# Fitting an antibody Fv to a YozE SAM-like protein

A lone leucine among polar and acidic loop residues marked this site on a YozE SAM-like domain-containing protein from Streptomyces. Helices supplied most of the surrounding surface.

Target sequence: MNDTADFTRWLKSHTDELNRLGSFARAVANDPHWPAAATVETYREYLEGRGAAPEVIDTLRQAWNEFQHQPHSH

Starting design: VH: QVQLVQSGAEVKKPGASVKVSCKASGYISTSLFMHWVRQAPGQGLEWMGRILVHFNKIKYAPRLQDRVTMTRDTSTSTVYMELSSLRSEDTAVYYCARIDITLLTNRIYWGQGTTVTVSS VL: DVVMTQSPLSLPVTLGQPASISCKSSQSLVNRQGEQMLNWFQQRPGQSPRRLIYEASTRDSGVPDRFSGSGSGTDFTLKISRVEAEDVGVYYCMQILKTPHTFGQGTRLEIK

The two are predicted to dock like this:
Amino acid sequence: MNDTADFTRWLKSHTDELNRLGSFARAVANDPHWPAAATVETYREYLEGRGAAPEVIDTLRQAWNEFQHQPHSH
Amino acid sequence: QVQLVQSGAEVKKPGASVKVSCKASGYISTSLFMHWVRQAPGQGLEWMGRILVHFNKIKYAPRLQDRVTMTRDTSTSTVYMELSSLRSEDTAVYYCARIDITLLTNRIYWGQGTTVTVSS
Amino acid sequence: DVVMTQSPLSLPVTLGQPASISCKSSQSLVNRQGEQMLNWFQQRPGQSPRRLIYEASTRDSGVPDRFSGSGSGTDFTLKISRVEAEDVGVYYCMQILKTPHTFGQGTRLEIK
């Protein structure tokens, strides 16, 4: 089960990681305007609208791919 | 750009405590993981712990967990490290640092260091 | 705890010659995304450490291309293709996969 509500919850479970996913997870966890239950395209548009660098957009894409390829849903 | 500015040098007696501050100057993004690392004279680096400032989530090095306390003041963009029951072997330079990969900024990783001298 | 072991601990090098520093970890530093959670730092005399390499092989911004990192799992190498006078200092590897995060003992690079 890989809906968009589960993605944000899954992402926030990685806030202790010292890699790009962890940095992104912390930014999302600290963002009161992060879109609720949205498609990855909505997240990308939100980030681009706030001036996110290409590396941030790449990290979103990688995180979404990892979430979608989980052995079981969260 | 974010700079990490630490409080000044301290001289302490054995058994005392020291509290070192680390202030981020400039804009701090929503990702506020701060690490503390120390270096005894002529020796290597030792990780002491880290604090995720927004959520006040802290992990300490097990060797120090009984004596170290990390706190934050979000209104002043400052984190603190307090080390109690000081011994001569705690004499070191203490650094605050950003060690994790930062997607939003890329230049400020370590404070200038705070020398703490513990002598009888 | 993950033990990080550097070799050599002292590295005298002739200007213009290459230098190589080994760092070995007591456990694999690969995270579940396949990233190598190993950083390299340089500490010049009297200065705070500066990150050179992250994720084992990615140069940090502003780091000269004569510095390169390689390796995976438990075995990592920092190379300087042509040592310059400004490279004098102590080099540390650091694992950031598990707490407590741990450093190698340091390698002192000197010009002979």
């Amino acid at each position: 089960m890989n809906d968009t509500a589960d993605f944000t919850r899954w992402l926030k479970s990685h806030t202790d990681e010292l890699n790009r996913l962890g940095s992104f997870a912390r930014a999302v966890a600290n963002d009161p305007h992060w879109p609720a239950a949205a498609t990855v395209e909505t997240y990308r548009e939100y980030l681009e609208g706030r001036g996110a660098a290409p590396e941030v957009i790449d990290t979103l894409r990688q995180a979404w791919n990892e979430f979608q390829h989980q052995p079981h849903s969260h | 750009q974010v700079q990490l500015v630490q409080s000044g040098a301290e001289v302490k007696k054995p058994g005392a405590s020291v509290k070192v501050s680390c202030k981020a100057s400039g804009y701090i993004s929503t990702s506020l993981f701060m690490h503390w690392v120390r270096q005894a004279p002529g020796q290597g680096l030792e990780w002491m712990g880290r604090i995720l400032v927004h959520f006040n989530k802290i992990k300490y090095a097990p060797r120090l967990q009984d004596r170290v306390t990390m706190t934050r003041d979000t209104s002043t963009s400052t984190v603190y490290m307090e080390l109690s029951s000081l011994r001569s072997e705690d004499t070191a330079v203490y650094y605050c640092a950003r060690i994790d990969i930062t997607l939003l900024t890329n230049r400020i990783y370590w404070g200038q260091g705070t020398t703490v001298t513990v002598s009888s | 705890d993950v033990v990080m072991t550097q070799s050599p601990l002292s590295l005298p090098v002739t200007l213009g010659q290459p230098a190589s520093i080994s760092c070995k970890s007591s456990q694999s530093l690969v995270n579940r995304q396949g990233e190598q959670m190993l950083n390299w730092f340089q500490q010049r005399p009297g200065q705070s450490p500066r990150r050179l390499i992250y994720e084992a092989s990615t140069r940090d911004s502003g780091v000269p291309d004569r510095f390169s990192g390689s390796g995976s799992g438990t075995d990592f190498t920092l190379k300087i293709s042509r040592v310059e006078a400004e490279d004098v200092g102590v080099y540390y590897c650091m694992q950031i996969l598990k707490t407590p995060h741990t450093f190698g003992q340091g390698t002192r690079l000197e010009i002979k």

Numbering ran sequentially along each chain. Binder residues carry VH or VL, while unprefixed residues, such as that leucine, L18, belong to the target. Each trial made swaps in the working design, the best found so far. All structures were computed, and the effects of the swaps were inferred from those predictions rather than measured.

## Trial 1

The variant with VH T to P at position 30 and VL R to K at position 32 was set against the start, and its predicted binding was superior. The start had no reliable placement on the target, whereas this variant settled with VH P30 grazing target N30 and VL K32 making no lasting contact. Such sparse contacts did not explain the gain. Both swaps entered the working design.

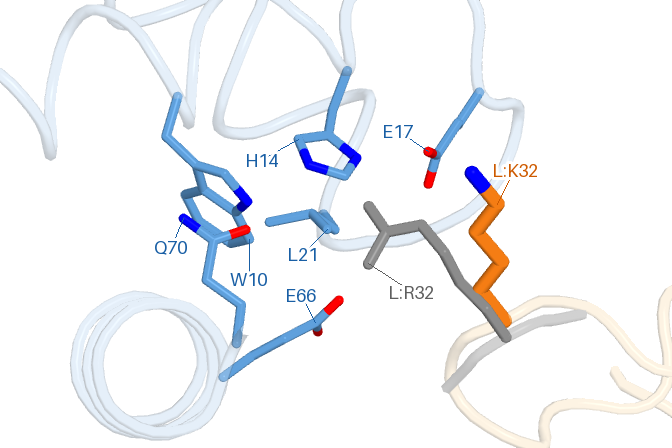
VL R to K at position 32, with the old side chain gray, the new one orange, and target residues including E17, L21 and E66 blue. Only one of the repeated predictions is pictured each time, with dashes for its possible hydrogen bonds; the description keeps to bonds found in a majority of the models.

## Trial 2

VH F to Q at position 33, with VL Y to Q at position 54, was predicted to reduce affinity sharply. VH F33 had rested against target D16, L18 and R26, while the framework residue VL Y54 only brushed R20. No dependable pose remained. Losing the ring beside L18 was the likelier cause, though the swaps were not separated.

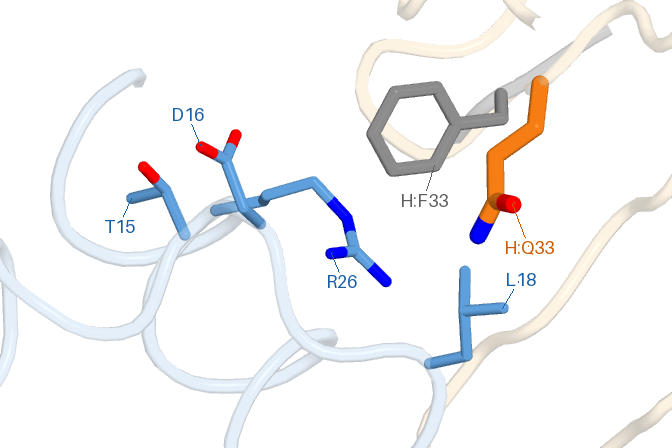
VH F to Q at position 33, beside target T15, D16, L18 and R26.

## Trial 3

VH R to I at position 50 and VL Q to R at position 33 produced looser modelled binding. VH R50 had hydrogen-bonded to the backbone of target D16. VL Q33 had hydrogen-bonded to N19 and E66 and lain against L21. The variant could not be placed reliably, and either disturbance might have been responsible.

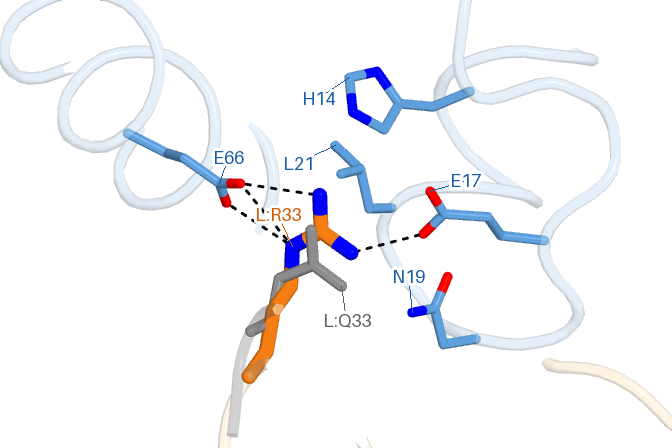
VL Q to R at position 33, near target N19, L21 and E66.

## Trial 4

The mutant with VH S to W at position 31, D to W at 100 and L to H at 103 looked like a large step backward in the prediction. Target R26 had been held by a backbone hydrogen bond from VH S31 and a salt bridge from VH D100, while VH L103 nestled among R20, F24, V56 and T59. The pose became uncertain, perhaps because the bulky tryptophans crowded R26.

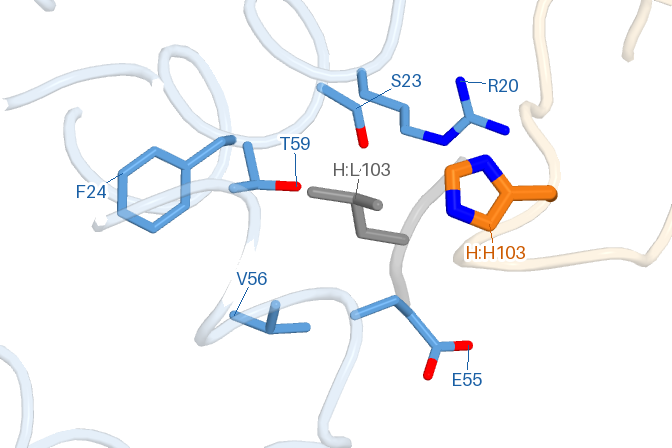
VH L to H at position 103, overlaid on the earlier pose near target R20, F24, V56 and T59.

## Trial 5

Carrying VH K to N at position 57, VH L to D at 103 and VL M to L at 37, the binder formed a weaker predicted interaction, with no settled pose. VH K57 had hydrogen-bonded to target T15 and paired with the charge of D16, and VL M37 had covered L18 and N19. Removing a positive charge near D16 and placing a negative one near hydrophobic F24 and V56 were both plausible costs.

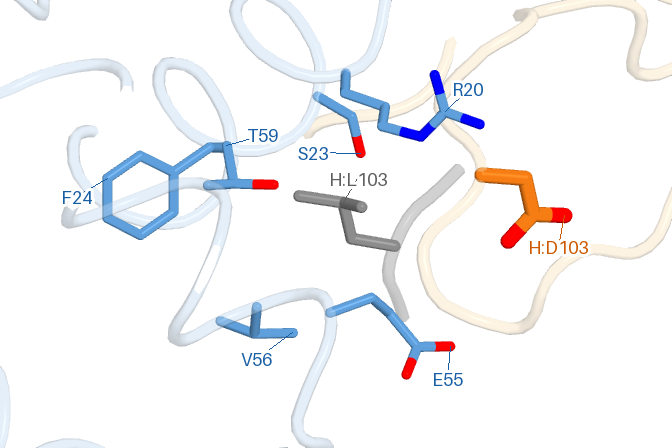
VH L to D at position 103, overlaid on the earlier pose near target F24, E55 and V56.

## Trial 6

With VH S to G at position 31, VH H to F at 54 and VL H to D at 101, computed binding was about indistinguishable from that of the working design. The VH swaps gave up hydrogen bonds to target R26 and N30, VL D101 lost touch with L18, and salt bridges to D16 and R26 disappeared. New packing may have compensated: VH R50 met L18, VH F55 met R26 and VH K57 met D16. The swaps were not kept.

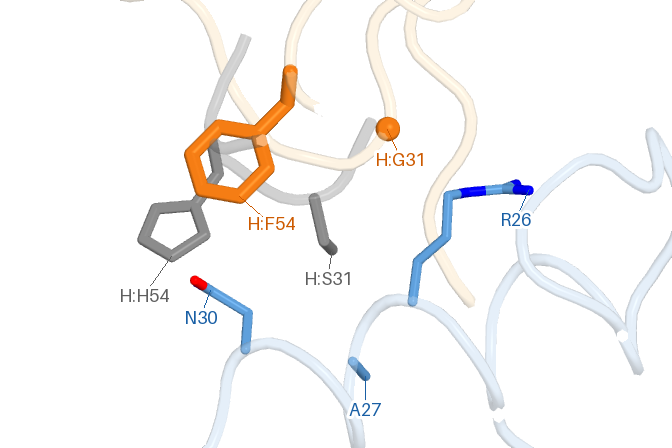
VH S to G at position 31 and H to F at 54, beside target R26, A27 and N30.

## Trial 7

VH S to G at position 31, VH I to L at 101 and VL L to Y at 97 were predicted to reduce affinity. VH S31 and VH I101 had bonded through their backbones to target R26 and L18, respectively, while VL L97 had no regular partner. The new residues could in principle make the same bonds, so the contacts left the loss of a clear pose unexplained.

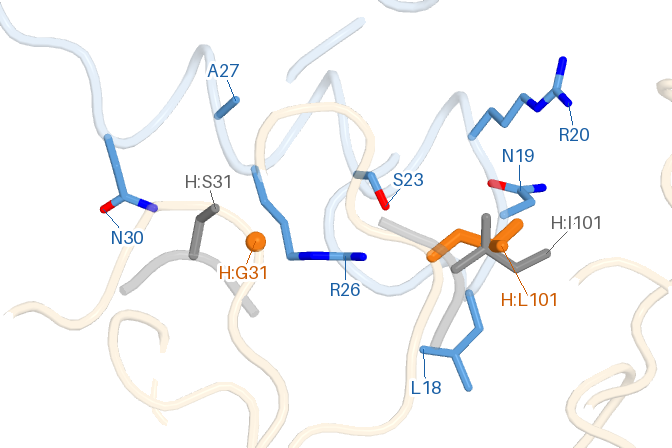
VH I to L at position 101 and S to G at 31, near target L18, S23 and R26.

## Trial 8

VH R to E at position 50 and VL Y to P at position 54 gave looser predicted binding and no trustworthy pose. Glutamate could not donate the hydrogen bond that arginine had made to the target D16 backbone, and its charge may have repelled this acidic loop. Proline, replacing a tyrosine that merely skimmed R20, might have distorted the framework.

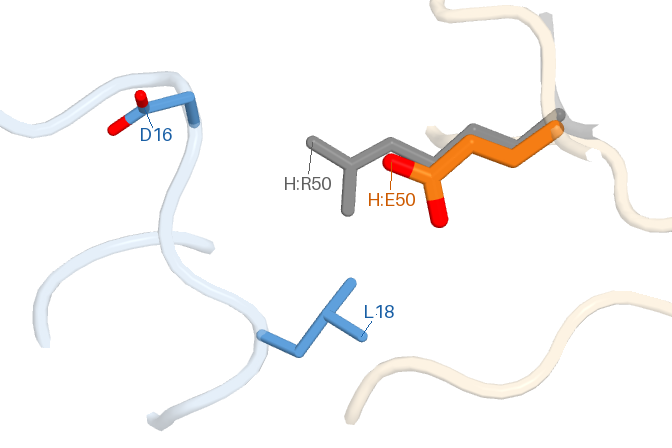
VH R to E at position 50, beside target D16 and L18.

## Trial 9

The mutant with VH S to Y at position 31 and F to W at 33 looked like a major setback in the model. Both original residues had leaned on target R26, with VH F33 also meeting D16 and L18. No convincing placement survived, suggesting too little room for both larger side chains.

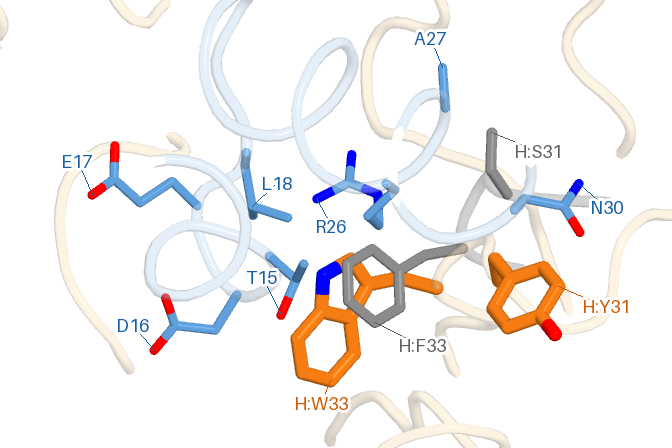
VH F to W at position 33 and S to Y at 31, near target D16, L18 and R26.

## Trial 10

Carrying VH P to T at position 30 and VL M to F at position 37, the binder formed a weaker computed interaction and lost its defined pose. The first swap restored the starting residue near target N30. The second put a rigid ring where flexible methionine had fitted against L18 and N19. Either could have mattered.

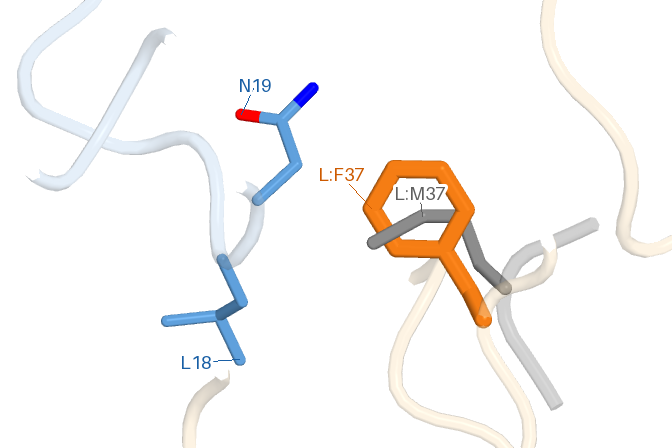
VL M to F at position 37, beside target L18 and N19.

## Trial 11

Set against the working design, the variant with VH L to V at position 52 and VL Q to P at position 33 had inferior predicted binding. Its placement was unclear. Valine may have been too short to reach target R26 as leucine had, and proline lacked the amide side chain suited to hydrogen bonding with N19 and E66.

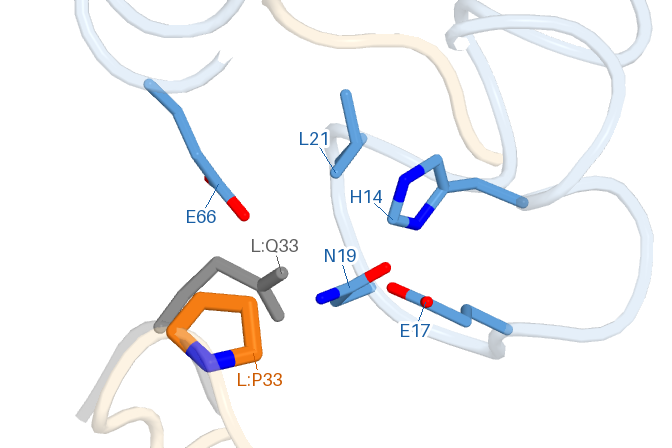
VL Q to P at position 33, overlaid on the earlier pose near target N19, L21 and E66.

## Trial 12

VH P to T at position 30, VH I to A at 101 and VL M to F at 37 were predicted to reduce affinity greatly, leaving no reliable pose. Only the alanine distinguished this variant from the milder loss in trial 10. VH I101 had bonded backbone to backbone with target L18, so a larger side chain may have helped hold that stretch of CDR-H3 in place.

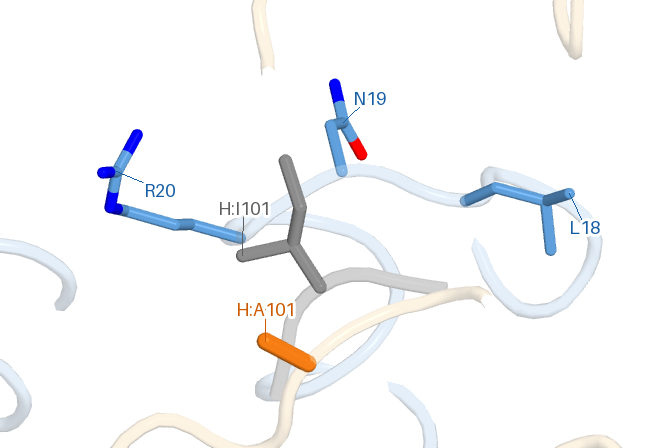
VH I to A at position 101, overlaid on the earlier pose near target L18, N19 and R20.

## Trial 13

VH S to Y at position 31 and L to Q at 103 produced looser modelled binding, without a firm placement. Tyrosine again added bulk beside target R26, and glutamine brought a polar group to the patch around F24 and V56. This trial alone could not apportion the loss.

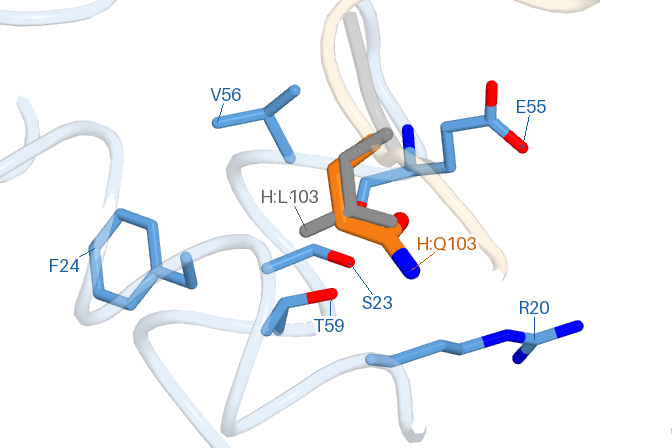
VH L to Q at position 103, near target R20, F24, V56 and T59.

## Trial 14

The mutant with VH I to N at position 101 and L to Q at 103 looked like a wash in the prediction and was not kept. VH N101 retained the backbone bond to target L18, but VH Q103 left the hydrophobic patch and only grazed E55. Salt bridges to D16 shifted from VH K57 to VH R50 and VH K59, VH D100 lost its bridge to R26, and VH T102 met N19. Glutamine was therefore tolerable in this setting, casting suspicion on the tyrosine in trial 13.

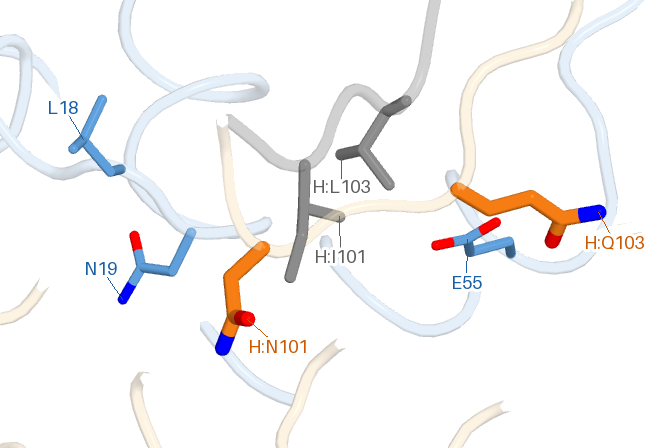
VH L to Q at position 103 and I to N at 101, with the old binder overlaid on the new pose near target L18, N19 and E55.

## Trial 15

Carrying VL N to Q at position 31 and I to V at 96, the binder formed a much weaker predicted interaction. VL N31 had lightly touched target N19, and VL I96 had pressed against L18. Each side chain changed by just one carbon, yet the pose became unreliable, suggesting a close fit around this loop.

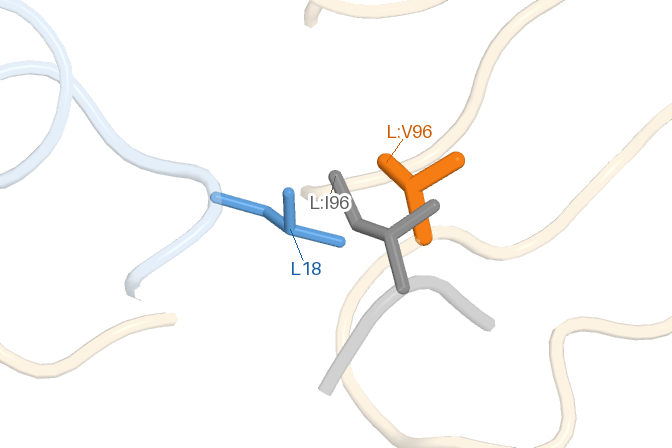
VL I to V at position 96, beside target L18.

## Trial 16

The variant with VH M to I at position 34, H to F at 54 and L to F at 104 showed far superior predicted binding. VH F104 packed against target V56, which leucine had scarcely reached. VH F54 gave up the hydrogen bond to N30, and VH position 34 had no persistent contact before or after. Elsewhere, CDR-H2 gained packing on T15, D16 and L18, although VH K57 lost its salt bridge.

The larger ring against V56 was a plausible contributor, especially as VH F54 had appeared without net gain in trial 6, but no swap was isolated. All three joined the working design.

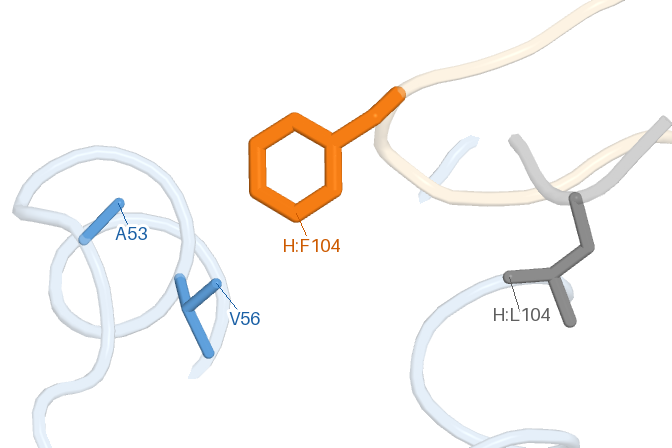
VH L to F at position 104, with the old binder overlaid on the new pose near target A53 and V56.

## Trial 17

VH R to F at position 50 and VL N to D at position 31 were predicted to enhance affinity, and both were kept. VH F50 lay against target D16, giving up arginine's hydrogen bond there and its contact with L18. VL D31 turned a glancing contact with N19 into a hydrogen bond, while VL Q33 left N19 and met Q62. A carboxylate is a good acceptor for an asparagine amide, which may have helped, though the credit could not be divided.

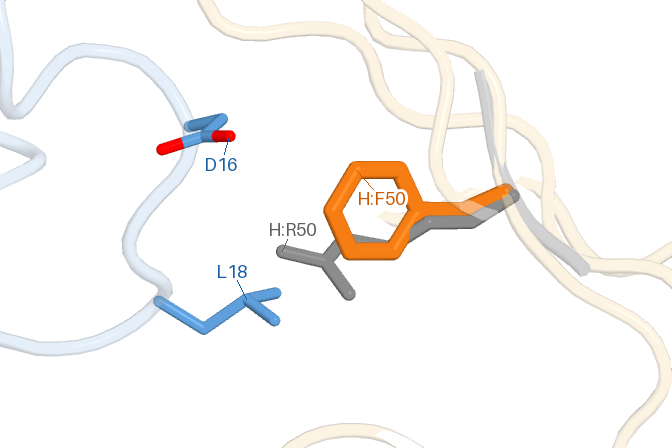
VH R to F at position 50, beside target D16 and L18.

## Trial 18

VH L to I at position 52, VH F to M at 55 and VL E to A at 35 produced much looser computed binding. VH L52 had contacted target T15 and R26, and VH F55 had covered R26 and A29. Their replacements met D16 and T15, respectively, and VH I101 lost its hold on L18 and R26. VL A35 lost glutamate's packing on N19 and R20 and its hydrogen bond to the R20 backbone. These losses apparently outweighed new packing by VH F54 on A29 and N30.

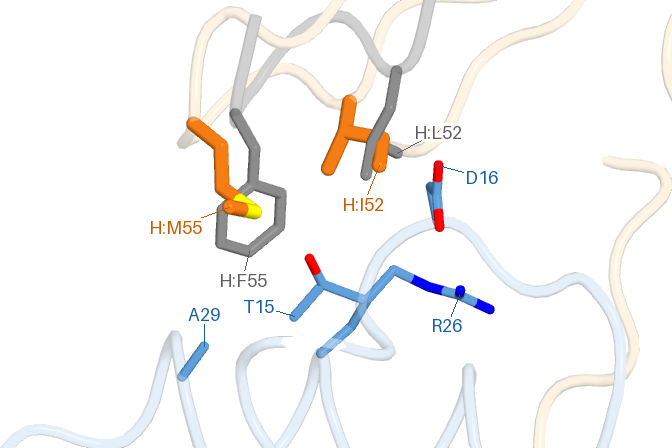
VH L to I at position 52 and F to M at 55, near target T15, D16, R26 and A29.

## What the target wanted

The best design came from trial 17 and combined the swaps of trials 1, 16 and 17. Its predicted binding was far better than at the start, with moderate confidence in the modelled interface.

Final design: VH: QVQLVQSGAEVKKPGASVKVSCKASGYISPSLFIHWVRQAPGQGLEWMGFILVFFNKIKYAPRLQDRVTMTRDTSTSTVYMELSSLRSEDTAVYYCARIDITLFTNRIYWGQGTTVTVSS VL: DVVMTQSPLSLPVTLGQPASISCKSSQSLVDKQGEQMLNWFQQRPGQSPRRLIYEASTRDSGVPDRFSGSGSGTDFTLKISRVEAEDVGVYYCMQILKTPHTFGQGTRLEIK

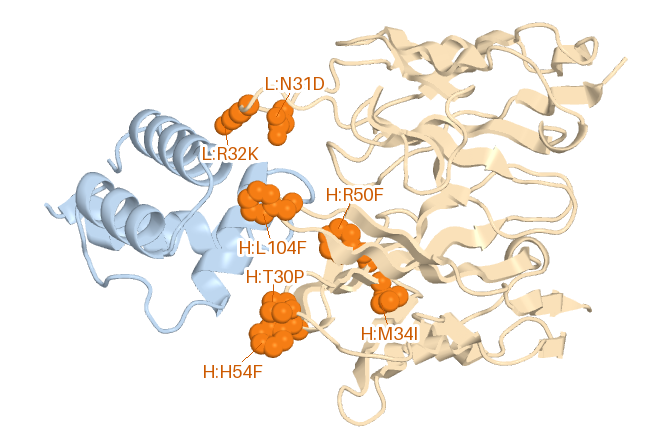
The final complex, with the target pale blue, the binder pale orange and side chains that differ from the start as orange spheres.

The predictions favored hydrophobic side chains around target L18, supplied by VH F33, VH I101 and VL M37. Polar partners ringed that core: VH K57 for T15, VH K59 for D16, VL D31 for N19 and VL E35 for the R20 backbone. VH F50 added a ring against D16.

On the helices, they favored VH L52 and VH F55 against R26, and large hydrophobic residues at VH 103 and 104 over F24, A53 and V56, although glutamine at VH 103 was tolerated alongside VH N101.

They disfavored variants with bulky aromatics at VH 31, acids at VH 50 or 103, alanine at VH 101, or replacements for VH F33, VH L52, VL Q33 or VL M37. Because swaps came in groups, most of these preferences remained inferences about combinations.